# Editing an antibody against the HicA toxin

The target is the HicA toxin from Nitratiruptor.

Target sequence: MGLHKLQKKLEKIFSHPIPANLDWRGVENLLKHLGFTVEYTKKNHIKVIDKEGKELLLIVHNHEINSKEEITKLKHFLQEHGITDQIKL

Starting antibody Fv, with heavy and light chains each numbered sequentially: VH: QVQLVQSGAEVKKPGSSVKVSCKASGYTFTDYYMHWVRQAPGQGLEWIGYIAPKNGKTEYNQNFKDKATITADESTNTAYMELSSLRSEDTAFYFCARLHIIIAYWGQGTTVTVSS VL: DIQLTQSPSSLSASVGDRVTMSCKSSQSLSSGEGLLQRLAWYQQKPGKAPKLLIYWASILQSGVPSRFSGSGSGTDFTLTISSLQPEDIATYYCHQDENGNTFGGGTKLEIK

Here is the predicted structure of the unmutated complex.
Amino acid sequence: MGLHKLQKKLEKIFSHPIPANLDWRGVENLLKHLGFTVEYTKKNHIKVIDKEGKELLLIVHNHEINSKEEITKLKHFLQEHGITDQIKL
Amino acid sequence: QVQLVQSGAEVKKPGSSVKVSCKASGYTFTDYYMHWVRQAPGQGLEWIGYIAPKNGKTEYNQNFKDKATITADESTNTAYMELSSLRSEDTAFYFCARLHIIIAYWGQGTTVTVSS
Amino acid sequence: DIQLTQSPSSLSASVGDRVTMSCKSSQSLSSGEGLLQRLAWYQQKPGKAPKLLIYWASILQSGVPSRFSGSGSGTDFTLTISSLQPEDIATYYCHQDENGNTFGGGTKLEIK
């Protein structure tokens, strides 16, 4: 995935209003390119792990993050890492 | 607020060992790696290793693999570093640290002095 | 085995000067496919723990004066102080966590 597409995905995560759903494959690619580890733990359960061992747990249905609550968790996790739509990838 | 409080200064003879403690507060101890960093007098920072307190997994700088042993006690939120077979070149400040790309918390440092 | 080489090892400058110092990595510090640079800059004063100044190579930590800036990508990185102040006397270290953990050897900054 090119940097332009990853930048667009990052911008979408931080968009206003908060998206109602996000394609998981695009989000997964972004997270891996940012250096996070992604583990599939059980059906519809995703664990995102930083280099310090901090974990984000996400629920993914039909290849989508399909609730504003889950997308807000992802946004918050990225913010805790200094990653917002204001950085240039 | 995150705090890392280390045990006091140590004066040791060559050949002995020392165990430095680092008590963590203000965060969930098992969520983050605990790192140890050495600084010899007048010298730079040297990474020793870390422990993942959740499962005891460690990683070491190759230069310290036979010198340092890092452990953690979840029940007391405390990480430990033991240095074995002390020599004069082990004289240094030793820091525990929670190192994350956008934020770092450091203990106050523990002086270990090895002299005969 | 990523090594960080800082230069110069020591530096003397006057208050108000623009100061630059270098950190060179033996391997690329780009996280993933070059999106973010896993390099940080620390300031350390004698007898004190290091203080984080810059993360992701160029992002200023909260509370750090805007005269500090970082730049670079891949293997070559620079810390700049646009107008040196007396309180900036310290040793500066770069740190990477792309593969393992490594600190540079430091650049000691003194005032003339």
């Amino acid at each position: 995935m090119g940097l332009h597409k990853l930048q667009k995905k990052l911008e979408k995560i931080f968009s206003h209003p908060i998206p109602a759903n996000l394609d998981w494959r695009g989000v997964e690619n972004l997270l891996k390119h940012l250096g996070f580890t992604v583990e599939y733990t059980k059906k519809n359960h995703i664990k995102v792990i930083d280099k310090e061992g901090k974990e984000l747990l996400l629920i993914v249905h039909n290849h989508e993050i399909n609730s504003k609550e889950e997308i807000t968790k992802l946004k918050h996790f990225l913010q805790e890492h200094g990653i917002t739509d204001q950085i240039k990838l | 607020q995150v705090q890392l409080v280390q045990s006091g200064a140590e004066v040791k003879k060559p050949g002995s060992s020392v165990k430095v403690s680092c008590k963590a507060s203000g965060y969930t101890f098992t969520d983050y790696y605990m790192h140890w960093v050495r600084q010899a007098p007048g010298q730079g920072l040297e990474w020793i290793g870390y422990i993942a307190p959740k499962n005891g997994k460690t990683e070491y700088n190759q230069n310290f693999k036979d010198k340092a042993t890092i452990t953690a006690d979840e029940s007391t939120n405390t990480a430990y570093m033991e240095l074995s077979s002390l020599r004069s070149e082990d004289t240094a400040f030793y820091f525990c640290a929670r190192l994350h790309i956008i934020i770092a918390y450091w203990g106050q440092g523990t002086t270990v002095t090895v002299s005969s | 085995d990523i090594q960080l080489t800082q230069s110069p090892s020591s530096l003397s400058a006057s208050v108000g000067d623009r100061v630059t110092m270098s950190c060179k990595s033996s391997q690329s510090l780009s996280s993933g496919e070059g999106l973010l640079q896993r390099l940080a800059w620390y300031q350390q004063k004698p007898g004190k723990a290091p203080k984080l100044l810059i993360y992701w190579a160029s992002i200023l930590q909260s509370g750090v004066p805007s005269r500090f800036s970082g730049s670079g990508s891949g293997t070559d990185f620079t810390l700049t102080i646009s107008s040196l102040q007396p309180e900036d006397i310290a040793t500066y270290y770069c740190h990477q966590d792309e593969n393992g953990n490594t600190f540079g050897g430091g650049t000691k900054l003194e005032i003339k």

All structures and binding outcomes here come from computation, not experiment.

## Heavy tyrosine 32 to glutamate, light glutamate 98 to tyrosine

The starting design is the parent. Heavy Tyr32, in CDR-H1, rests against target Glu52 and Lys54, while light Glu98, in CDR-L3, hydrogen bonds through its backbone to target Lys51.

The candidate is strongly disfavored by the calculation and yields no reliable pose. An acid near target Glu52 could be repelled, but neither edit is tested alone.

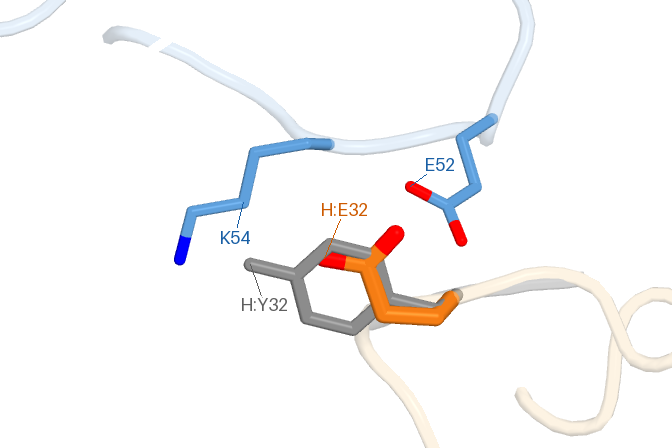
Heavy tyrosine 32 to glutamate, overlaid on the parent's pose near target Glu52 and Lys54, with the old side chain gray, the new orange and target residues blue. In every panel, a dashed line is a polar contact in that particular model; only those that persist from model to model count as bonds in the text.

## Heavy isoleucine 102 to valine, light leucine 36 to isoleucine

Heavy Ile102, in CDR-H3, lies against target Glu80, His81 and Gly82. Light Leu36, in CDR-L1, meets target Leu34, Ile83 and Leu89.

Predicted affinity falls, and the binding arrangement is uncertain. Both edits preserve hydrophobic character, so size or branching may be the problem.

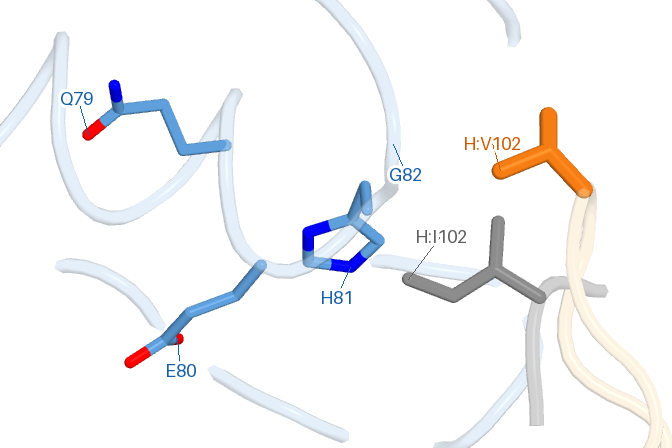
Heavy isoleucine 102 to valine, with target Glu80, His81 and Gly82.

## Heavy isoleucine 102 to proline, light glycine 34 to glutamine

Heavy Ile102 still covers target Glu80 through Gly82, while light Gly34, in CDR-L1, has no consistent partner.

This candidate outperforms in silico and becomes the parent. The pose shifts: heavy Pro102 sits against target His81 and Gly82, light Gln34 reaches target Gly35, and light Leu35 gains a backbone hydrogen bond with target His33. Heavy His100 loses its bond to target His81. Proline may stiffen the loop usefully, though the glutamine could also contribute.

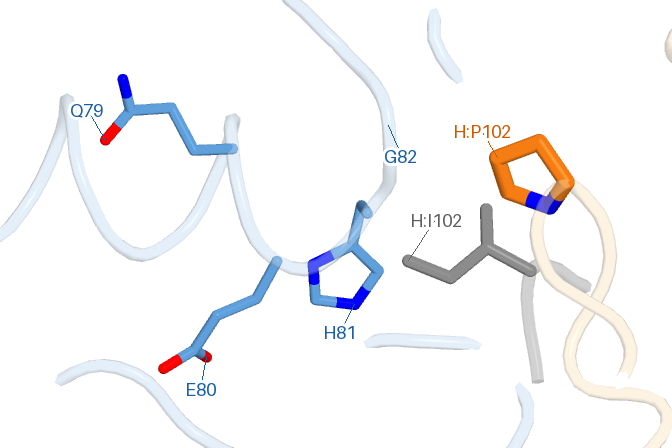
Heavy isoleucine 102 to proline, with target Glu80, His81 and Gly82.

## Heavy tyrosine 33 to asparagine, heavy alanine 104 to threonine, light glutamate 33 to leucine

Heavy Tyr33 contacts target Glu52, partly through a backbone hydrogen bond. Heavy Ala104 has no regular target contact, and light Glu33 only grazes target Lys32 and His33.

Predicted affinity rises sharply, and all three edits carry forward. Light Leu33 settles against target His33, heavy Asn33 stays beside target Glu52, and heavy Thr104 remains unengaged. Heavy His35 now hydrogen bonds to target Glu52, and light Trp56 to the backbone of target His81, although heavy Asp31 loses its salt bridge with target Lys54.

Asparagine may make room around the acid while leucine covers the histidine ring, but their contributions cannot be separated.

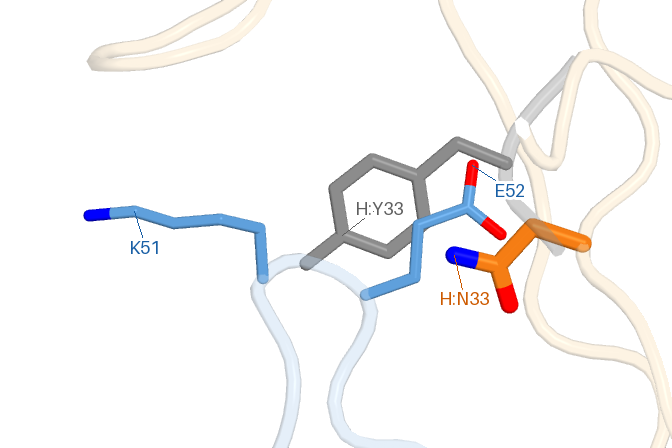
Heavy tyrosine 33 to asparagine, with target Lys51 and Glu52.

## Heavy tyrosine 32 to valine, heavy leucine 99 to tryptophan, heavy isoleucine 103 to tryptophan

Heavy Tyr32 leans on target Lys54. In CDR-H3, heavy Leu99 brushes target Glu52 and heavy Ile103 contacts target Glu80.

The candidate ranks far worse. Heavy Val32 and Trp103 lose their partners, and heavy Trp99 gains none. Valine is probably too short, and the bulky tryptophans may distort the loop.

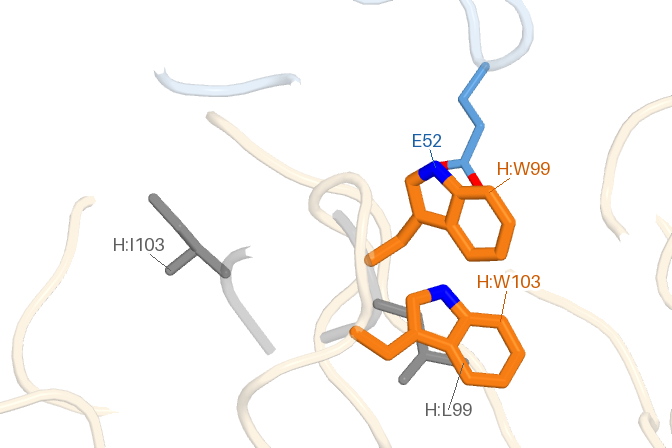
Heavy isoleucine 103 and leucine 99 to tryptophan near target Glu52, with the parent overlaid on the new pose.

## Light leucine 33 to phenylalanine, light glutamate 98 to valine

Light Leu33 covers target His33, and light Glu98 forms a salt bridge with target Lys51.

The predicted effect is negative. Light Phe33 keeps the histidine contact, but light Val98 offers the lysine only a backbone hydrogen bond. Losing the charge pair is a plausible cause, as is the disappearance of light Trp56's bond to target His81.

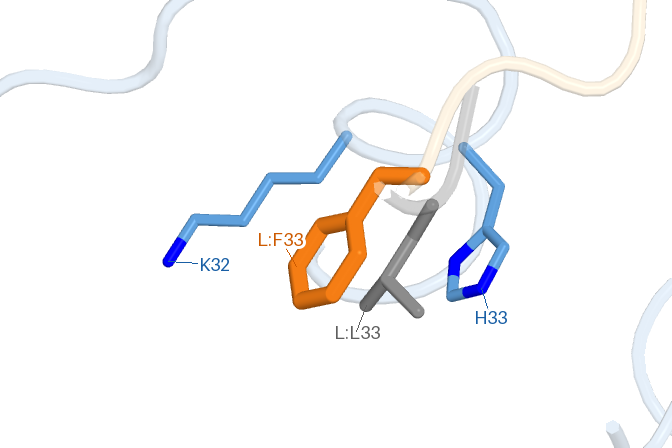
Light leucine 33 to phenylalanine, with target Lys32 and His33.

## Heavy aspartate 31 to serine, heavy leucine 99 to glycine, light leucine 33 to glutamate

Heavy Asp31 and Leu99 make glancing contacts with target Lys54 and Glu52, respectively. Light Leu33 lies against target His33.

Predicted affinity falls steeply. Heavy Ser31 makes a backbone hydrogen bond to target Lys54 and light Glu33 retains the histidine contact, but heavy Gly99 has no partner. Heavy Pro102 also leaves target His81, suggesting that glycine loosens CDR-H3.

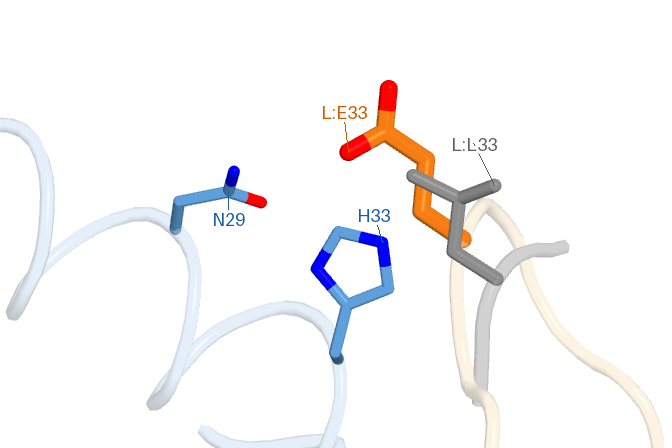
Light leucine 33 to glutamate, with target Asn29 and His33.

## Heavy proline 102 to alanine, light leucine 33 to glutamate

Heavy Pro102 fits against target His81 and Gly82, at a helix's end, while light Leu33 meets target His33.

The pair underperforms in silico. Heavy Ala102 only skims its site, light Glu33 stays on the histidine, and heavy His35 loses its bond to target Glu52. Alanine's smaller surface and greater flexibility may matter, though the added charge could too.

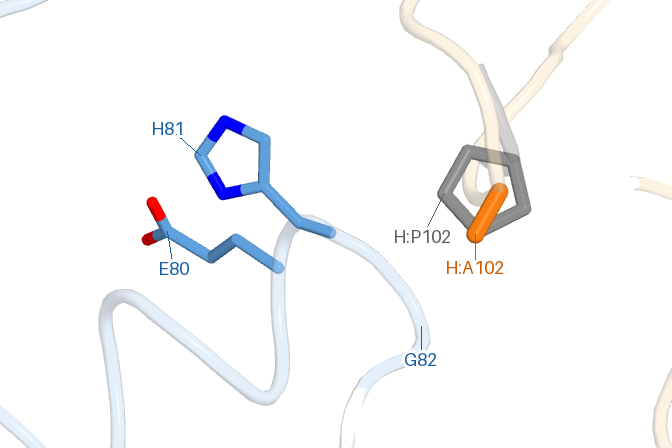
Heavy proline 102 to alanine, with target Glu80, His81 and Gly82.

## Heavy isoleucine 101 to valine, light arginine 38 to lysine, light glutamate 98 to alanine

Heavy Ile101 grazes target His81. Light Arg38, in CDR-L1, lies along target Lys51, which is salt-bridged to light Glu98.

The calculation strongly disfavors this combination. Heavy Val101 remains peripheral, light Lys38 hardly reaches the target lysine, and light Ala98 loses it altogether. Weakening both partners of target Lys51 probably contributes.

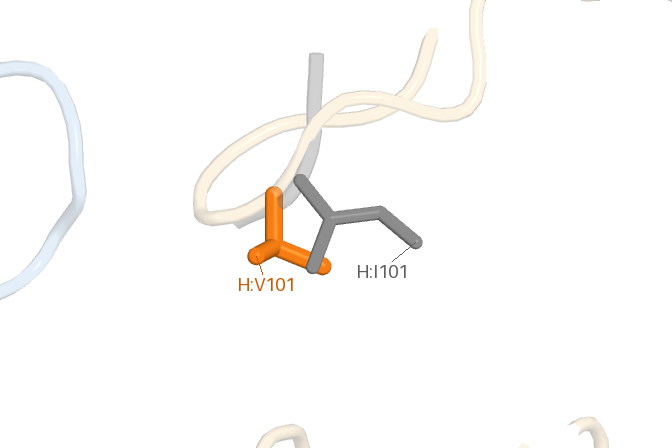
Heavy isoleucine 101 to valine, with no target residue near enough to draw.

## Heavy proline 102 to glutamate, light aspartate 97 to glutamate, light glutamate 98 to aspartate

Heavy Pro102 contacts target His81 and Gly82. In CDR-L3, light Asp97 brushes target Lys51 and light Glu98 pairs with its charge.

The predicted effect is strongly negative. Heavy Glu102 keeps proline's contacts, but light Glu97 approaches the similarly charged target Glu52, and light Asp98 makes only a backbone hydrogen bond to target Lys51. One acid seems too long and the other too short.

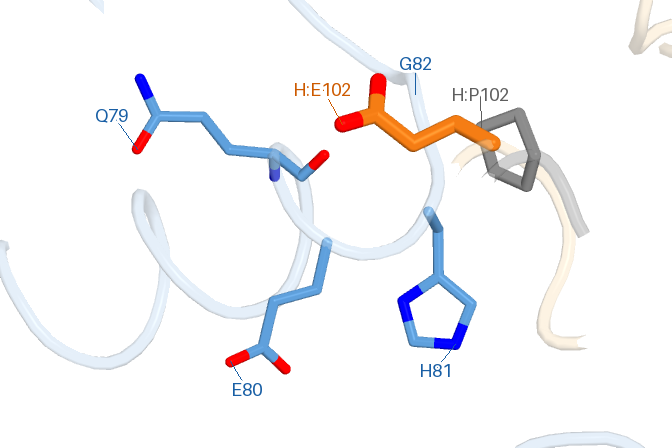
Heavy proline 102 to glutamate, with target Glu80, His81 and Gly82.

## Heavy asparagine 33 to serine, heavy proline 102 to alanine, light isoleucine 59 to threonine

Heavy Asn33 touches target Glu52, heavy Pro102 meets target His81 and Gly82, and light Ile59, in CDR-L2, contacts target Ile87.

This candidate ranks much worse, with no dependable pose to interpret. Shrinking two side chains and making another polar may remove too much complementary surface.

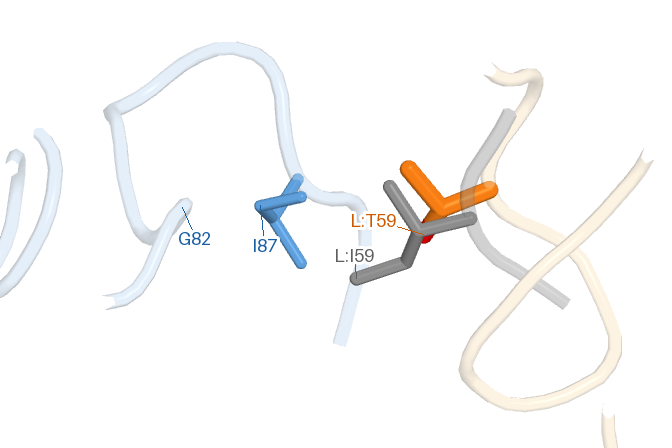
Light isoleucine 59 to threonine, with target Gly82 and Ile87.

## Light leucine 33 to valine, light arginine 38 to serine

Light Leu33 rests on target His33, and light Arg38 on target Lys51.

Predicted affinity falls substantially. Light Val33 contacts target Lys32 and His33, and light Ser38 hydrogen bonds to target Lys51. However, light Tyr55 and Trp56 lose their bonds to the target backbone at Gly82 and His81. Arginine's bulk may help support that neighboring region.

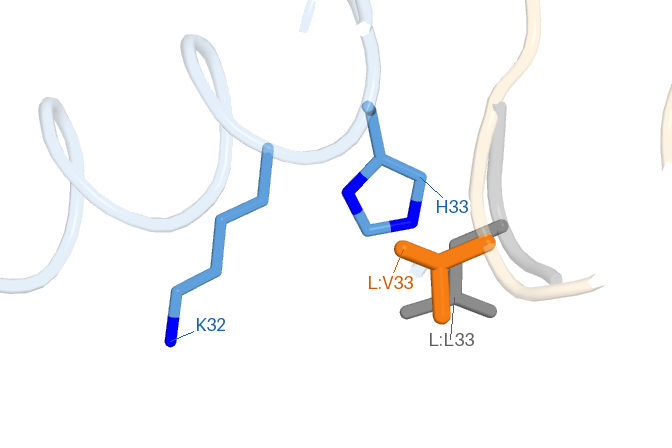
Light leucine 33 to valine, with target Lys32 and His33.

## Light aspartate 97 to asparagine

Light Asp97 makes only slight contact with target Lys51.

The edit is favored by the calculation and joins the parent. Light Asn97 is just as peripheral, but light Arg38 gains a hydrogen bond to the backbone of target Leu34, heavy Asn33 gains one to that of target Glu52, and light Leu35 reaches target Leu89. Light Tyr55 loses its bond to target Gly82.

The benefit looks indirect: removing the charge may ease repulsion from target Glu52 or free light Arg38 to reposition.

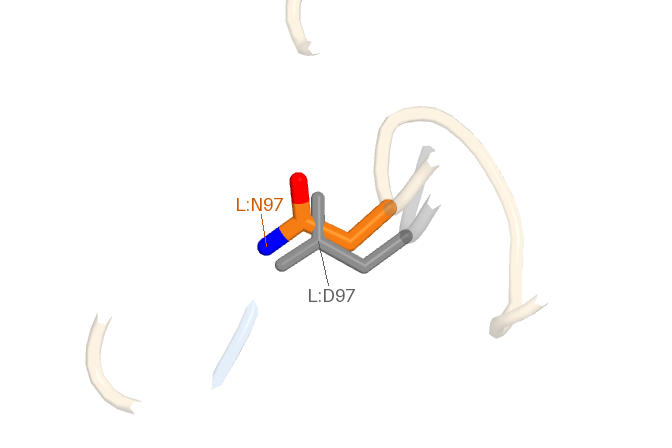
Light aspartate 97 to asparagine, with no target residue close enough to show.

## Light leucine 35 to isoleucine, light tyrosine 55 to arginine

Light Leu35 nestles among target Leu3, Leu6, His33 and Leu89. Light Tyr55, a framework residue, lies over target Gly82.

The candidate underperforms badly in silico. Light Ile35 keeps the backbone bond with target His33 but misses target Leu6, and light Arg55 only brushes target Gly82 and Ile87. Both replacements appear to fit these largely nonpolar surfaces less closely.

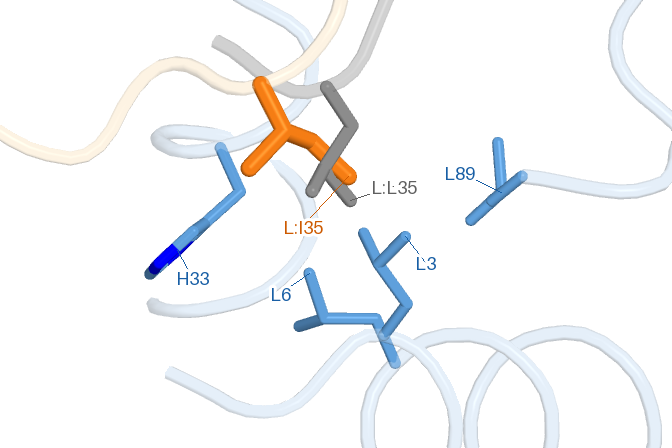
Light leucine 35 to isoleucine, with target Leu3, Leu6, His33 and Leu89.

## Heavy tyrosine 32 to histidine, light leucine 33 to valine

Heavy Tyr32 lies against target Lys54, and light Leu33 against target His33.

The result ranks worse. Light Val33 retains its contact, but heavy His32 scarcely reaches the lysine, and heavy His100 comes away from target His81. The smaller ring may cover lysine's long side chain less well.

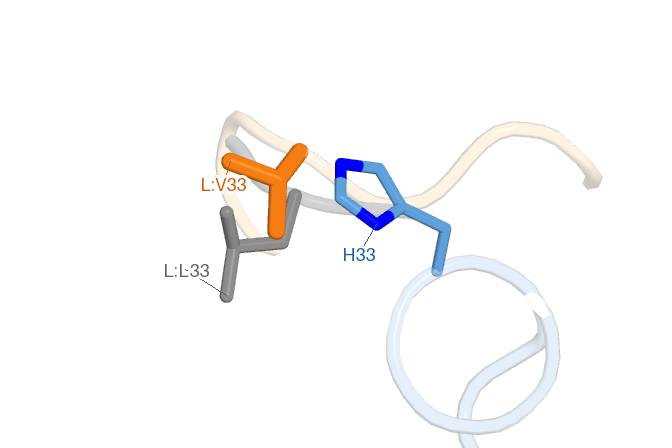
Light leucine 33 to valine, with target His33.

## Heavy histidine 35 to arginine, light glutamine 34 to threonine, light arginine 38 to tryptophan

Heavy His35 hydrogen bonds to target Glu52, and light Gln34 skims target His33 and Gly35. Light Arg38 bonds to the backbone of target Leu34 and contacts target Gly35 and Lys51, despite the lysine's like charge.

Predicted affinity falls sharply. Heavy Arg35 forms a salt bridge with target Glu52 and light Thr34 remains marginal, while light Trp38 keeps only the lysine contact. Light Trp56 and Glu98 also lose hydrogen bonds. The new charge pair apparently cannot offset the disruption.

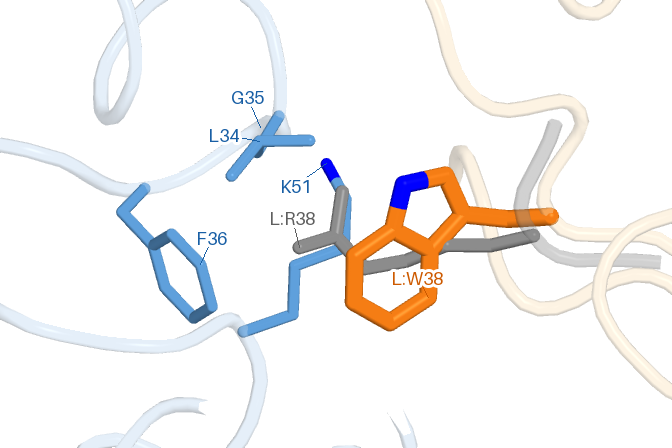
Light arginine 38 to tryptophan, with target Leu34, Gly35, Phe36 and Lys51.

## Light tyrosine 55 to glycine

The ring of light Tyr55 covers target Gly82.

The calculation heavily disfavors this edit. Light Gly55 has no lasting target contact, and light Arg38 slips off target Gly35. A target glycine exposes backbone that a flat ring can cover, so removing the ring probably leaves a gap.

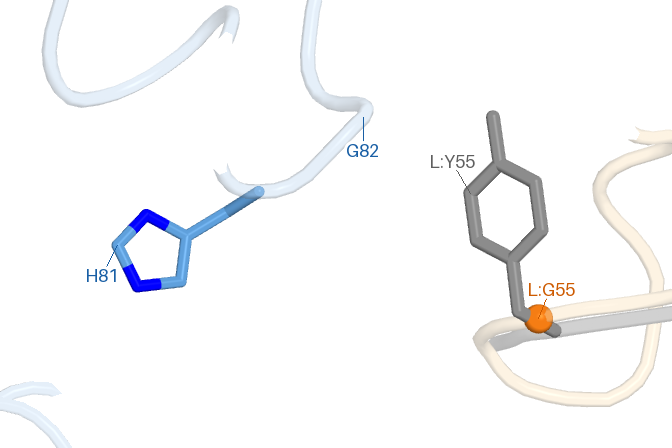
Light tyrosine 55 to glycine, with target His81 and Gly82.

## Heavy histidine 100 to phenylalanine

Heavy His100, in CDR-H3, hydrogen bonds to target Asp50 and contacts target Glu52, Lys54 and His81.

The predicted effect is negative. Heavy Phe100 touches target Lys54, Glu80 and His81 but cannot supply the bond to target Asp50. This acidic site seems to need a polar ring.

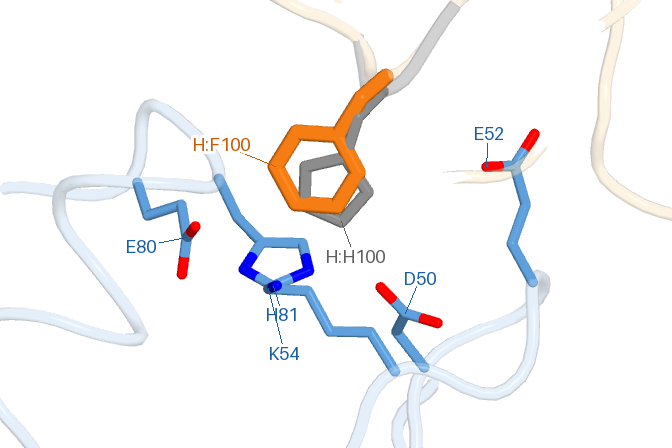
Heavy histidine 100 to phenylalanine, with target Asp50, Glu52, Lys54, Glu80 and His81.

## The final design and what the target wants

The best design carries heavy Asn33, Pro102 and Thr104 with light Leu33, Gln34 and Asn97. It ranks far better than the start, with a confidently predicted interface.

Final sequence: VH: QVQLVQSGAEVKKPGSSVKVSCKASGYTFTDYNMHWVRQAPGQGLEWIGYIAPKNGKTEYNQNFKDKATITADESTNTAYMELSSLRSEDTAFYFCARLHIPITYWGQGTTVTVSS VL: DIQLTQSPSSLSASVGDRVTMSCKSSQSLSSGLQLLQRLAWYQQKPGKAPKLLIYWASILQSGVPSRFSGSGSGTDFTLTISSLQPEDIATYYCHQNENGNTFGGGTKLEIK

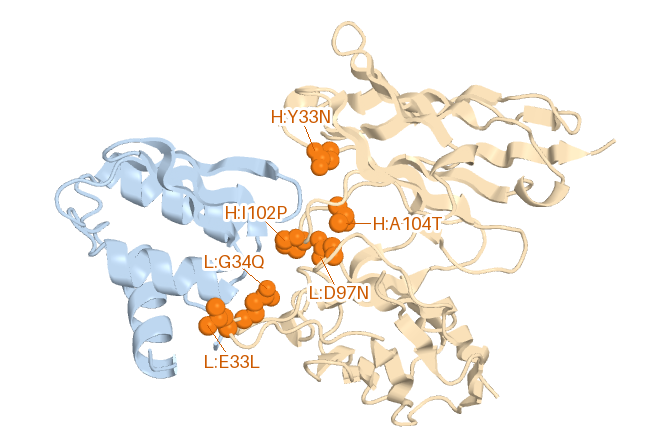
The final complex, with the target pale blue, the binder pale orange and side chains that differ from the start as orange spheres.

Single edits give the clearest guidance. The predictions favor tyrosine at light 55 over target Gly82, a hydrogen-bonding histidine at heavy 100 beside target Asp50, and neutral asparagine at light 97.

Combined edits support the rest more tentatively. The models favor leucines at light 33, 35 and 36 against the patch formed by target Leu3, Leu6, His33, Leu34 and Leu89, with light Ile59 on target Ile87. Heavy Pro102 and light Trp56 suit the helix end around target His81. The target's charged loop and adjoining strand are served by light Glu98 and Arg38 at Lys51, polar heavy Asn33 and His35 at Glu52, and aromatic heavy Tyr32 at Lys54.

The predictions argue against shortening these side chains, adding acids near target Glu52, crowding CDR-H3 with tryptophans, or assuming that leucine, isoleucine and valine are interchangeable.